# Mutating a nanobody against a Legionella DUF2188 protein

Our target was the DUF2188 domain-containing protein from Legionella israelensis.

Target sequence: MKGKCYSKINDLKKEKRMEAYHVFPHETKGWEVRKTNAREASGYFKTKQAAIDSARALSQAEGIELFIHDRKNKIDEKR

Starting nanobody, numbered sequentially along the chain: QVQLVESGGGLVQAGGSLRLSCAASESISSFAAMGWFRQAPGPEREFVATIISEGGLTYYRNSVKGRFTISRDNAKNTVYLQMNNMKPEDTAVYYCAALEYGGGVYRGRYDYWGQGTQVTVSS

Structure prediction before any mutation:
């Protein structure tokens, strides 16, 4: 079966942003958990796994998606 | 088998306070997170508060921020929800839940749940 299927139209028309939690590496603080468009990180964690576990708790509590990014400067297309 | 048992529910007048307890059959430090959820008649269960085991960071539904406080006592294997300045909208069955470490990003919900405790706020 296919995984997720997103409409291409969302990329070409006005669309609501999809809220999610994101895990990013951080230059000095280890790993960052951040909600889409949040001004502040939800938290910083020394290890990737701690950040993932925390982000899972938040994403599942709010019923929104979670994305894990392995690289500094990796973009989830939030410009 | 993990068991979570809620207690402390009941009837309270608007503006009042209650404290819920959730006793776990295992060490609560072995979970990645524990939280409180609630369900009023009708729609789906909604998130109320969660506490992350690493660092003890806490997170709340916006409608309860400043009124509710989640906390834990690792020695007693118990998580608490202090509910202050309660409103009729807080009326619900409250559930304690726990999330395992090491789960993938594709799990849809917390892994373990209690039976629920009724909280009723009269006007």
């Amino acid at each position: 079966m296919k995984g997720k299927c997103y409409s291409k139209i969302n990329d070409l028309k006005k669309e609501k942003r999809m809220e999610a939690y994101h895990v990013f590496p951080h230059e000095t603080k280890g790993w960052e958990v951040r909600k889409t468009n949040a001004r502040e990180a939800s938290g910083y964690f020394k290890t990737k796994q701690a950040a993932i576990d925390s982000a899972r708790a938040l994403s599942q509590a709010e019923g929104i998606e979670l994305f894990i990014h392995d690289r500094k400067n990796k973009i989830d297309e939030k410009r | 088998q993990v068991q979570l048992v809620e207690s402390g529910g009941g009837l309270v007048q608007a503006g009042g306070s209650l404290r819920l307890s959730c006793a776990a059959s295992e060490s609560i430090s072995s979970f990645a997170a524990m939280g409180w959820f609630r369900q009023a008649p009708g729609p789906e269960r909604e998130f109320v508060a969660t506490i992350i085991s690493e660092g003890g960071l806490t997170y709340y539904r916006n409608s309860v921020k400043g009124r509710f406080t989640i906390s834990r006592d690792n020695a007693k294997n118990t998580v608490y929800l202090q509910m202050n300045n309660m409103k009729p909208e807080d009326t619900a069955v409250y559930y304690c839940a726990a999330l395992e470490y090491g789960g993938g990003v594709y799990r849809g919900r917390y892994d373990y749940w209690g039976q629920g405790t009724q909280v009723t706020v009269s006007s």

Every structure and binding effect here was inferred by computation, and none was observed in an experiment.

## A32R and I52Y

We began with two binder residues facing a target helix: A32 in CDR1 rested on the target's D53, and I52 in CDR2 on its S54. Mutating both put us far behind the starting design in the prediction. No reliable binding pose emerged, perhaps because one or both larger side chains crowded the helix.

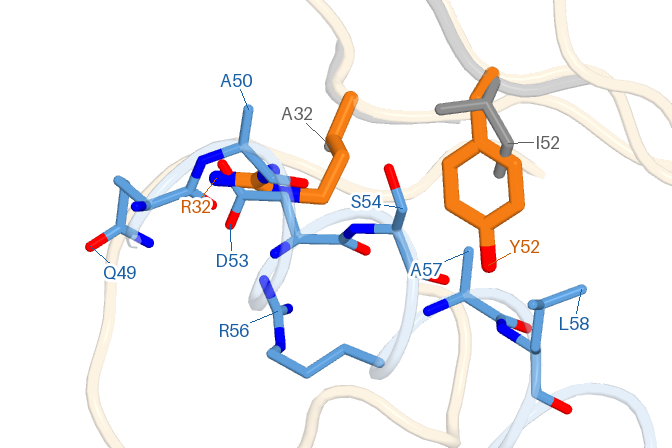
A32R and I52Y overlaid on the earlier pose near target D53 and S54, with old side chains gray, new ones orange and target residues blue. Only one of the repeated predictions is pictured each time, with dashes for its possible hydrogen bonds; some don't hold up in repeat predictions, and the text doesn't count them.

## Y101R

In CDR3, Y101 lay against target D53. The arginine mutant was expected to be a stronger binder and became the running best. You might picture a salt bridge, but R101 only grazed D53. Binder E54 gained contact with target F45, while binder E100 lost its backbone hydrogen bond to target R56. General attraction to the nearby aspartate may have helped.

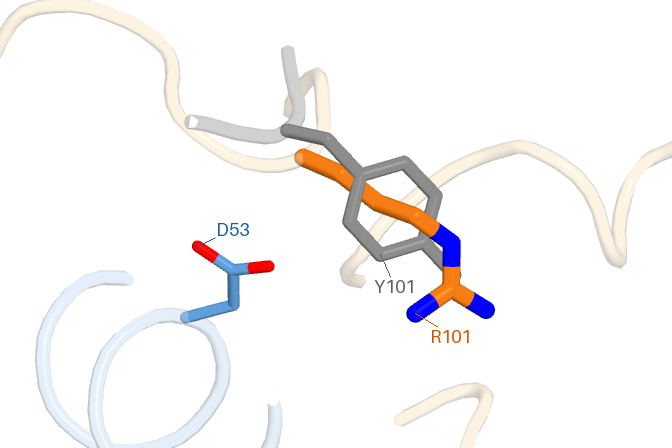
Y101R beside target D53.

## T50A and G103S

Binder T50 brushed target L58, and G103 hydrogen-bonded through its backbone to target R56. This mutant came out about level in the prediction, so we kept the running best. A50 had no lasting contact and S103 just reached target Q49. Possibly in compensation, binder E100 regained its bond and Y106 settled against target R56 and L66.

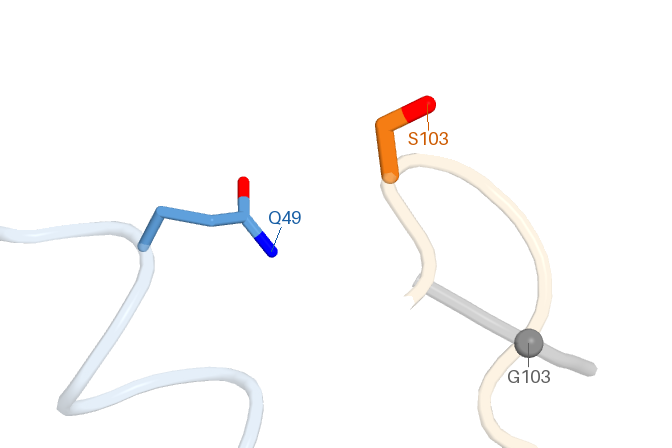
G103S near target Q49, with the old binder overlaid on the new pose.

## L99I and R101N

Binder L99 sat against target R56 and A57, while R101 skimmed D53. With both mutated, we had what was expected to be a much weaker binder. There was no trustworthy pose to inspect, and this pair alone could not tell us which mutation mattered.

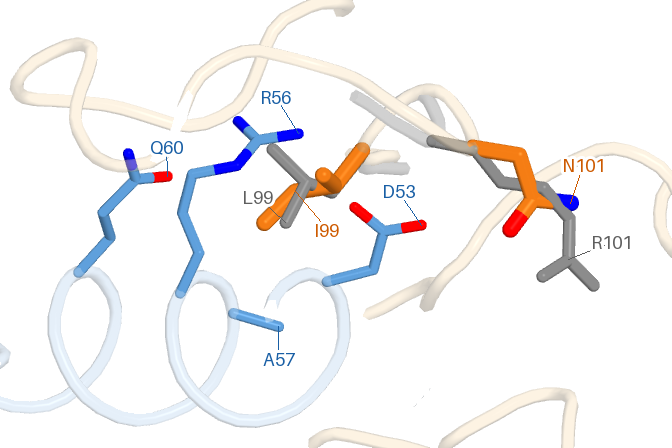
L99I and R101N with target D53, R56, A57 and Q60.

## I52R and Y110S

Binder I52 touched target F45 and S54. Y110 covered target A57, Q60 and A61 and hydrogen-bonded to the A57 backbone. The prediction placed this mutant far behind, without a dependable pose. Serine probably could not replace the ring's reach, and arginine may have suited the partly hydrophobic site poorly.

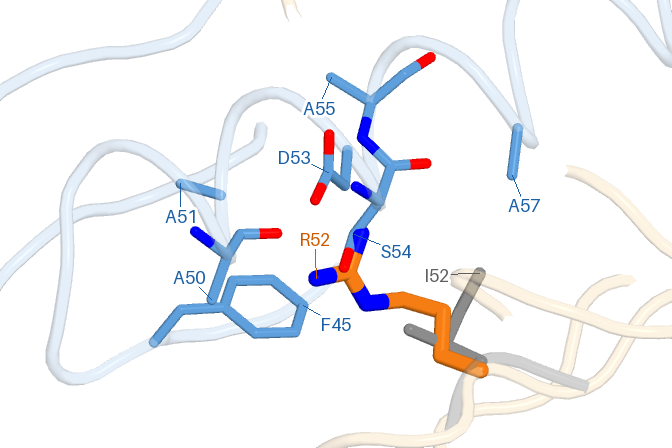
I52R overlaid on the earlier pose near target F45 and S54.

## L99I

Next came L99I by itself, at the contact with target R56 and A57. Predicted binding was essentially unchanged, and the running best stayed. Isoleucine kept both contacts, and binder E100 recovered its bond to R56. That pointed to R101N, alone or in combination, as the earlier trouble.

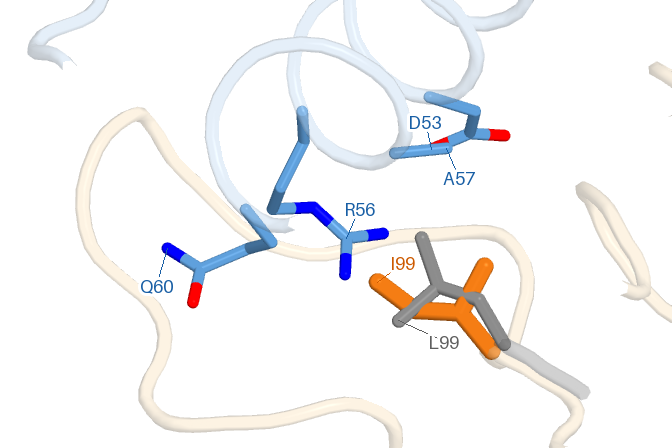
L99I with target D53, R56, A57 and Q60.

## V105I

Binder V105 leaned on target R56 in the running best. Enlarging it to isoleucine left us neither ahead nor behind in the prediction, so we moved on without it. I105 lay on the target strand residues L66 and I68, and the E100 bond returned. One packing site had apparently been traded for another of similar value.

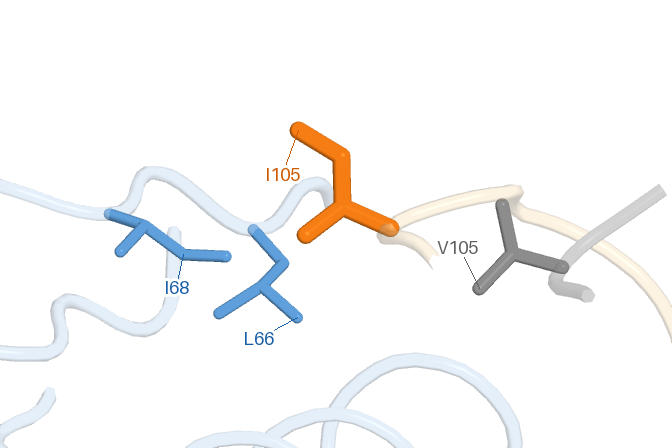
V105I at target L66 and I68, with the old binder overlaid on the new pose.

## G108A

Binder G108 made only glancing contact with target Q60. The alanine mutant was expected to bind about as well and was not kept. Its contact was equally faint, and the E100 bond reappeared. This version of the loop seemed to have room for a methyl group.

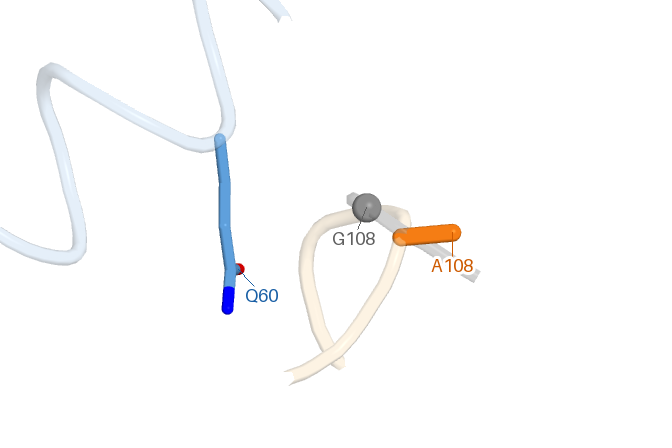
G108A beside target Q60.

## V105T and Y106E

Here we changed V105, which rested on target R56, and its neighbor Y106, which had no stable target contact. The pair came out ahead in the prediction and joined Y101R in the running best. T105 lay against target L66 and I68, E106 grazed Q60, and binder R107 formed a salt bridge with target E65. Since isoleucine had reached the same strand without benefit, the new charge pair was the likelier explanation, though neither mutation was tested alone.

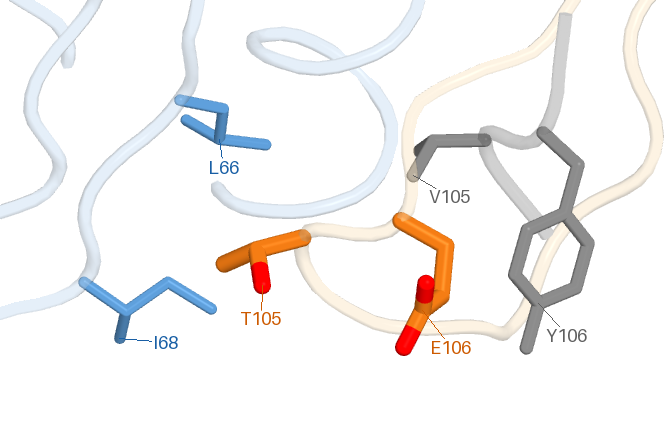
V105T and Y106E with target L66 and I68, the old binder overlaid on the new pose.

## L99I and G108A

We then combined two earlier mutations, at L99 against target R56 and A57, and at G108 near Q60. Each had been neutral before, yet this mutant was expected to be a weaker binder. I99 kept its contacts and A108 made a backbone hydrogen bond to Q60, but binder R107 let go of target E65. The lost salt bridge probably outweighed the new bond.

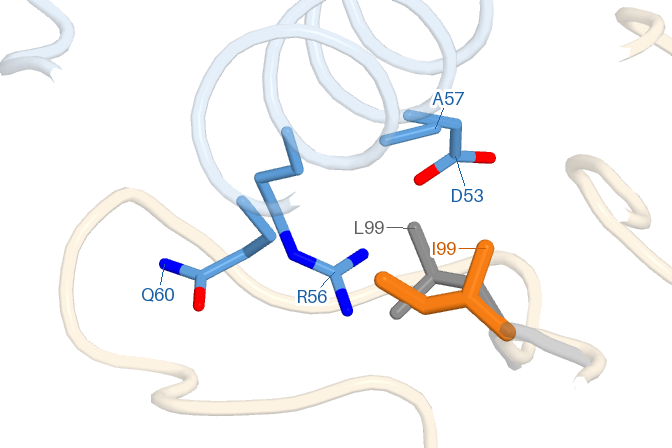
L99I with target D53, R56, A57 and Q60.

## G103F

By now the backbone of binder G103 hydrogen-bonded to target Q49. Phenylalanine here fell far behind in the prediction. It packed against Q49 in place of that bond, while binder G102 picked up a backbone bond to Q49. The contacts hardly explained so large a drop, though a bulky ring may have strained the glycine-rich turn.

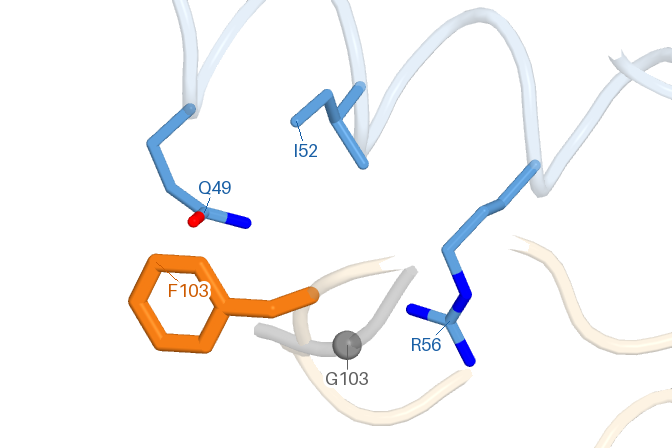
G103F among target Q49, I52 and R56.

## G103Q and G108S

This mutant replaced both G103, bonded to target Q49, and G108, at the edge of Q60. We got a weaker binder, as predicted by the calculation. Q103 only brushed target I52 and R56, and S108 stayed peripheral. Binder R101 gained a salt bridge to D53, and R107 swapped its E65 bridge for a bond to the target's G63 backbone. Meanwhile binder G102 lost its bond to D53 and E54 left F45, so the losses apparently outweighed the gains.

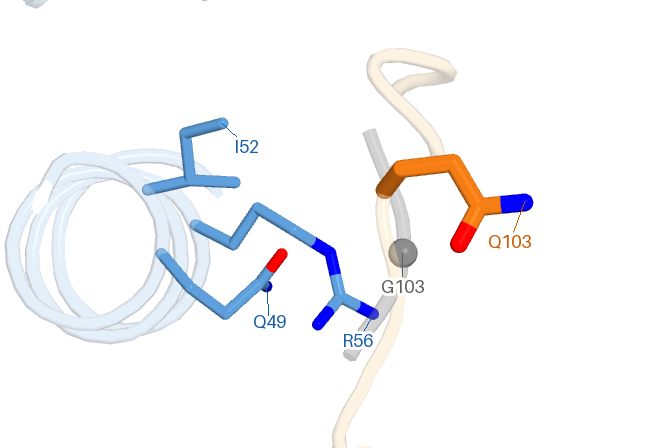
G103Q among target Q49, I52 and R56.

## E100R and R109P

Binder E100 lightly touched target R56, as R109 did Q60. Together these mutations came out behind in the prediction. R100 made a backbone bond to R56 and P109 remained marginal, but binder G103 lost Q49 and T105 left L66 and I68. Proline's rigid backbone may have shifted the loop.

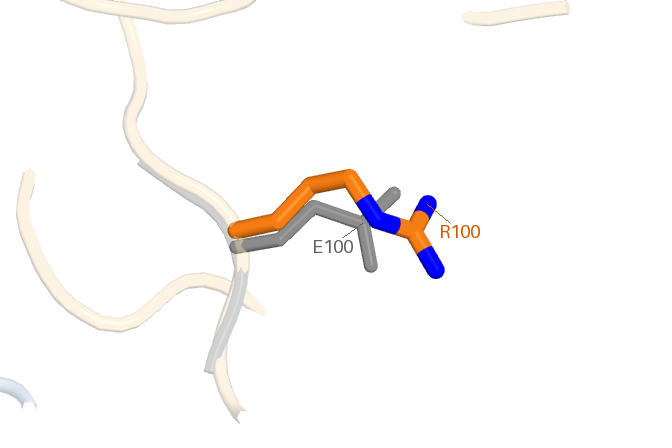
Close-up of E100R, with no target residue near enough to draw.

## E100R and R107K

Now E100, at the fringe of target R56, was mutated along with R107, the partner of target E65. This mutant was expected to be a stronger binder, and both mutations entered the running best. K107 preserved the salt bridge. Look at what gathered around target R56: backbone bonds from binder R100 and G103, plus packing and a salt bridge from E106. That network plausibly explained the gain, although we could not credit either mutation separately.

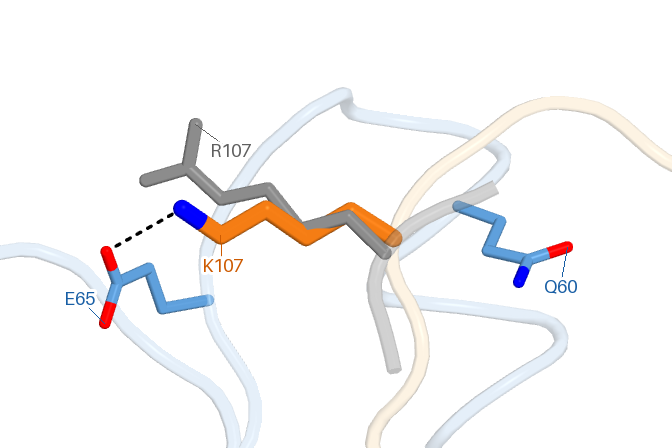
R107K with target Q60 and E65.

## L99I revisited

On this new background we again mutated L99, still against target R56 and A57. This time the prediction put isoleucine far behind. It held the same contacts, and binder I52 gained target L58, but E106 came away from R56 and K107 lost its packing on E65. Branching close to the backbone, harmless earlier, seemed to disturb the rearranged loop.

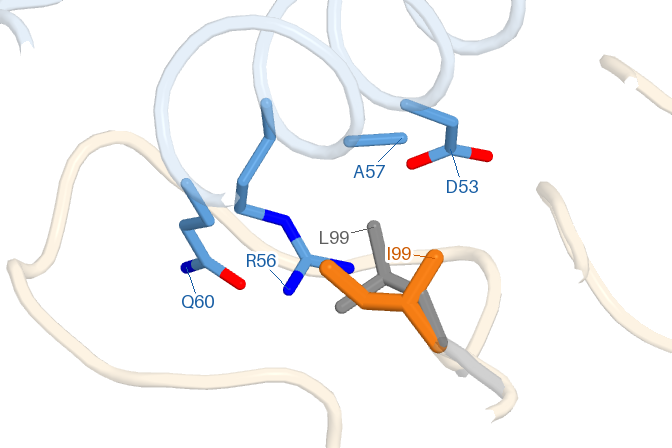
L99I with target D53, R56, A57 and Q60.

## L99K and R100Y

Binder L99 lay on target R56 and A57, and the R100 backbone bonded to R56. A much weaker binder was expected from this double mutation. K99 retained the packing, but Y100 had no persistent contact, G103 lost its bonds to Q49 and R56, and T105 left L66. Binder F47 and I52 gained target E62 and L58, evidently too little in return. Lysine's charge beside R56 may also have hurt.

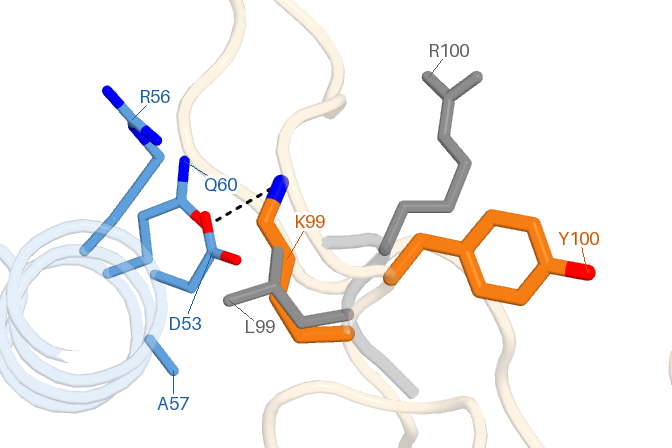
L99K and R100Y with target D53, R56, A57 and Q60.

## K107R and G108A

Binder K107 paired with target E65, and G108 skimmed Q60. Restoring arginine while adding alanine came out far behind in the prediction. R107 kept the salt bridge and A108 made a backbone bond to Q60, but G103 and E106 both released target R56. Holding E65 was apparently not enough.

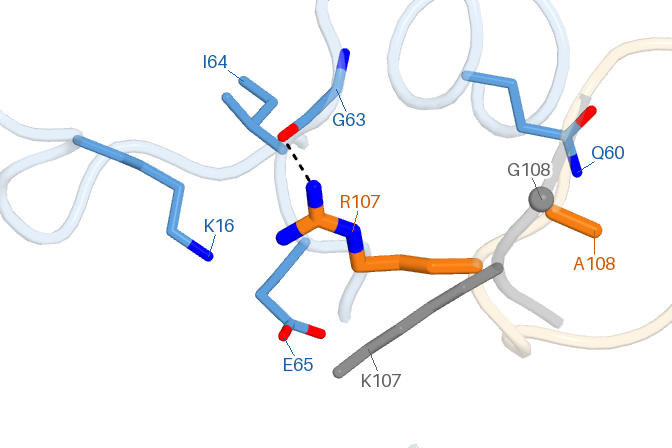
K107R and G108A near target Q60 and E65.

## A32S and L99I

Binder A32 rested on target D53, and L99 on R56 and A57. The mutant was expected to be a far weaker binder. Both new residues kept those contacts, yet G103 lost its bond to R56, E106 its packing there, and T105 its contact with I68. L99I alone had been similarly costly on this background, so we learned little about serine.

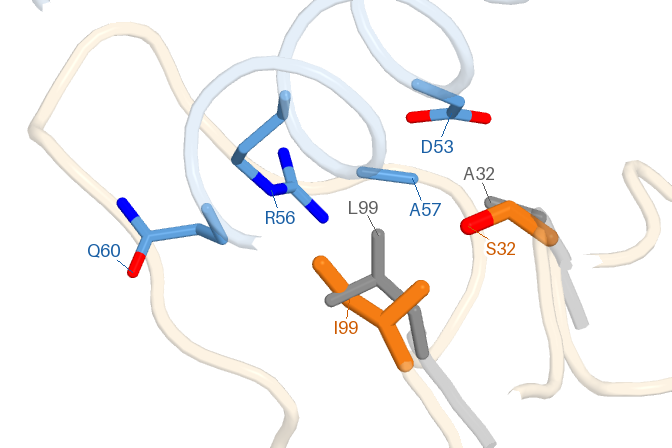
A32S and L99I with target D53, R56, A57 and Q60.

## G108D

Here the only mutation was at binder G108, which just reached target Q60. Aspartate landed far behind in the prediction. It made a backbone bond to Q60, but G103 lost its bond to R56 and E106 its packing there. This arrangement of the loop may have depended on glycine's flexibility.

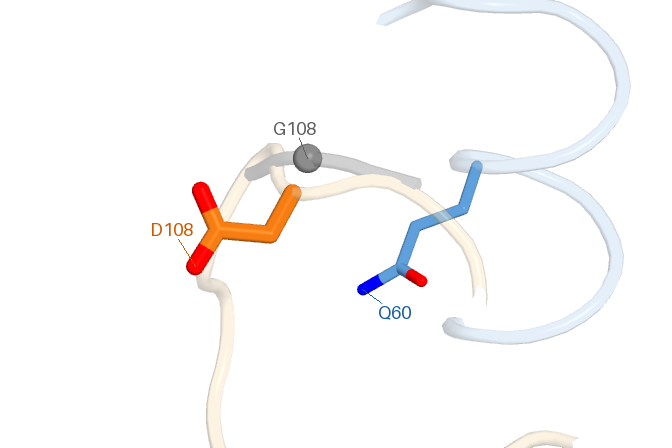
G108D beside target Q60.

## The resulting design

The overall best carried E100R, Y101R, V105T, Y106E and R107K, all in CDR3. It came out far ahead of the start in the prediction, with a confidently modelled interface.

Final sequence: QVQLVESGGGLVQAGGSLRLSCAASESISSFAAMGWFRQAPGPEREFVATIISEGGLTYYRNSVKGRFTISRDNAKNTVYLQMNNMKPEDTAVYYCAALRRGGGTEKGRYDYWGQGTQVTVSS

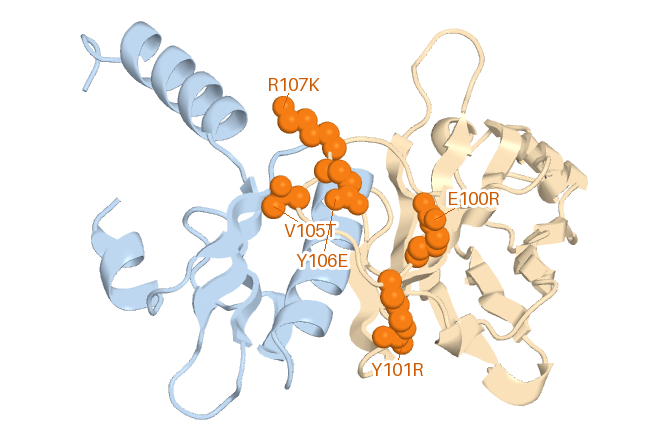
The final complex, with the target pale blue, the binder pale orange and the mutated side chains as orange spheres.

## What this target wants

The predictions favored a CDR3 gathered around the target helix, especially R56. That meant leucine at binder position 99, backbone hydrogen bonds from R100, G102 and G103, and glutamate at 106 to pair with R56. Beyond the helix, they favored threonine at 105 against target L66 and I68, and a positive side chain at 107 for E65, lysine in the best design. Arginine was preferred to tyrosine at 101.

The remaining surface was held by small A32 on target D53, I52 and E54 around F45, Y59 on S42 and L58, and aromatic F37, F47 and Y110 around A61. These were retained, but none was tested individually.

The predictions argued against bulk at binder position 103 and, once the loop had rearranged, against isoleucine at 99 or replacing G108. Paired mutations also cast doubt on large residues at 32 and 52, asparagine at 101, proline at 109 and serine at 110. Above all, they favored preserving the R56 network and the E65 salt bridge together, even over a new contact elsewhere.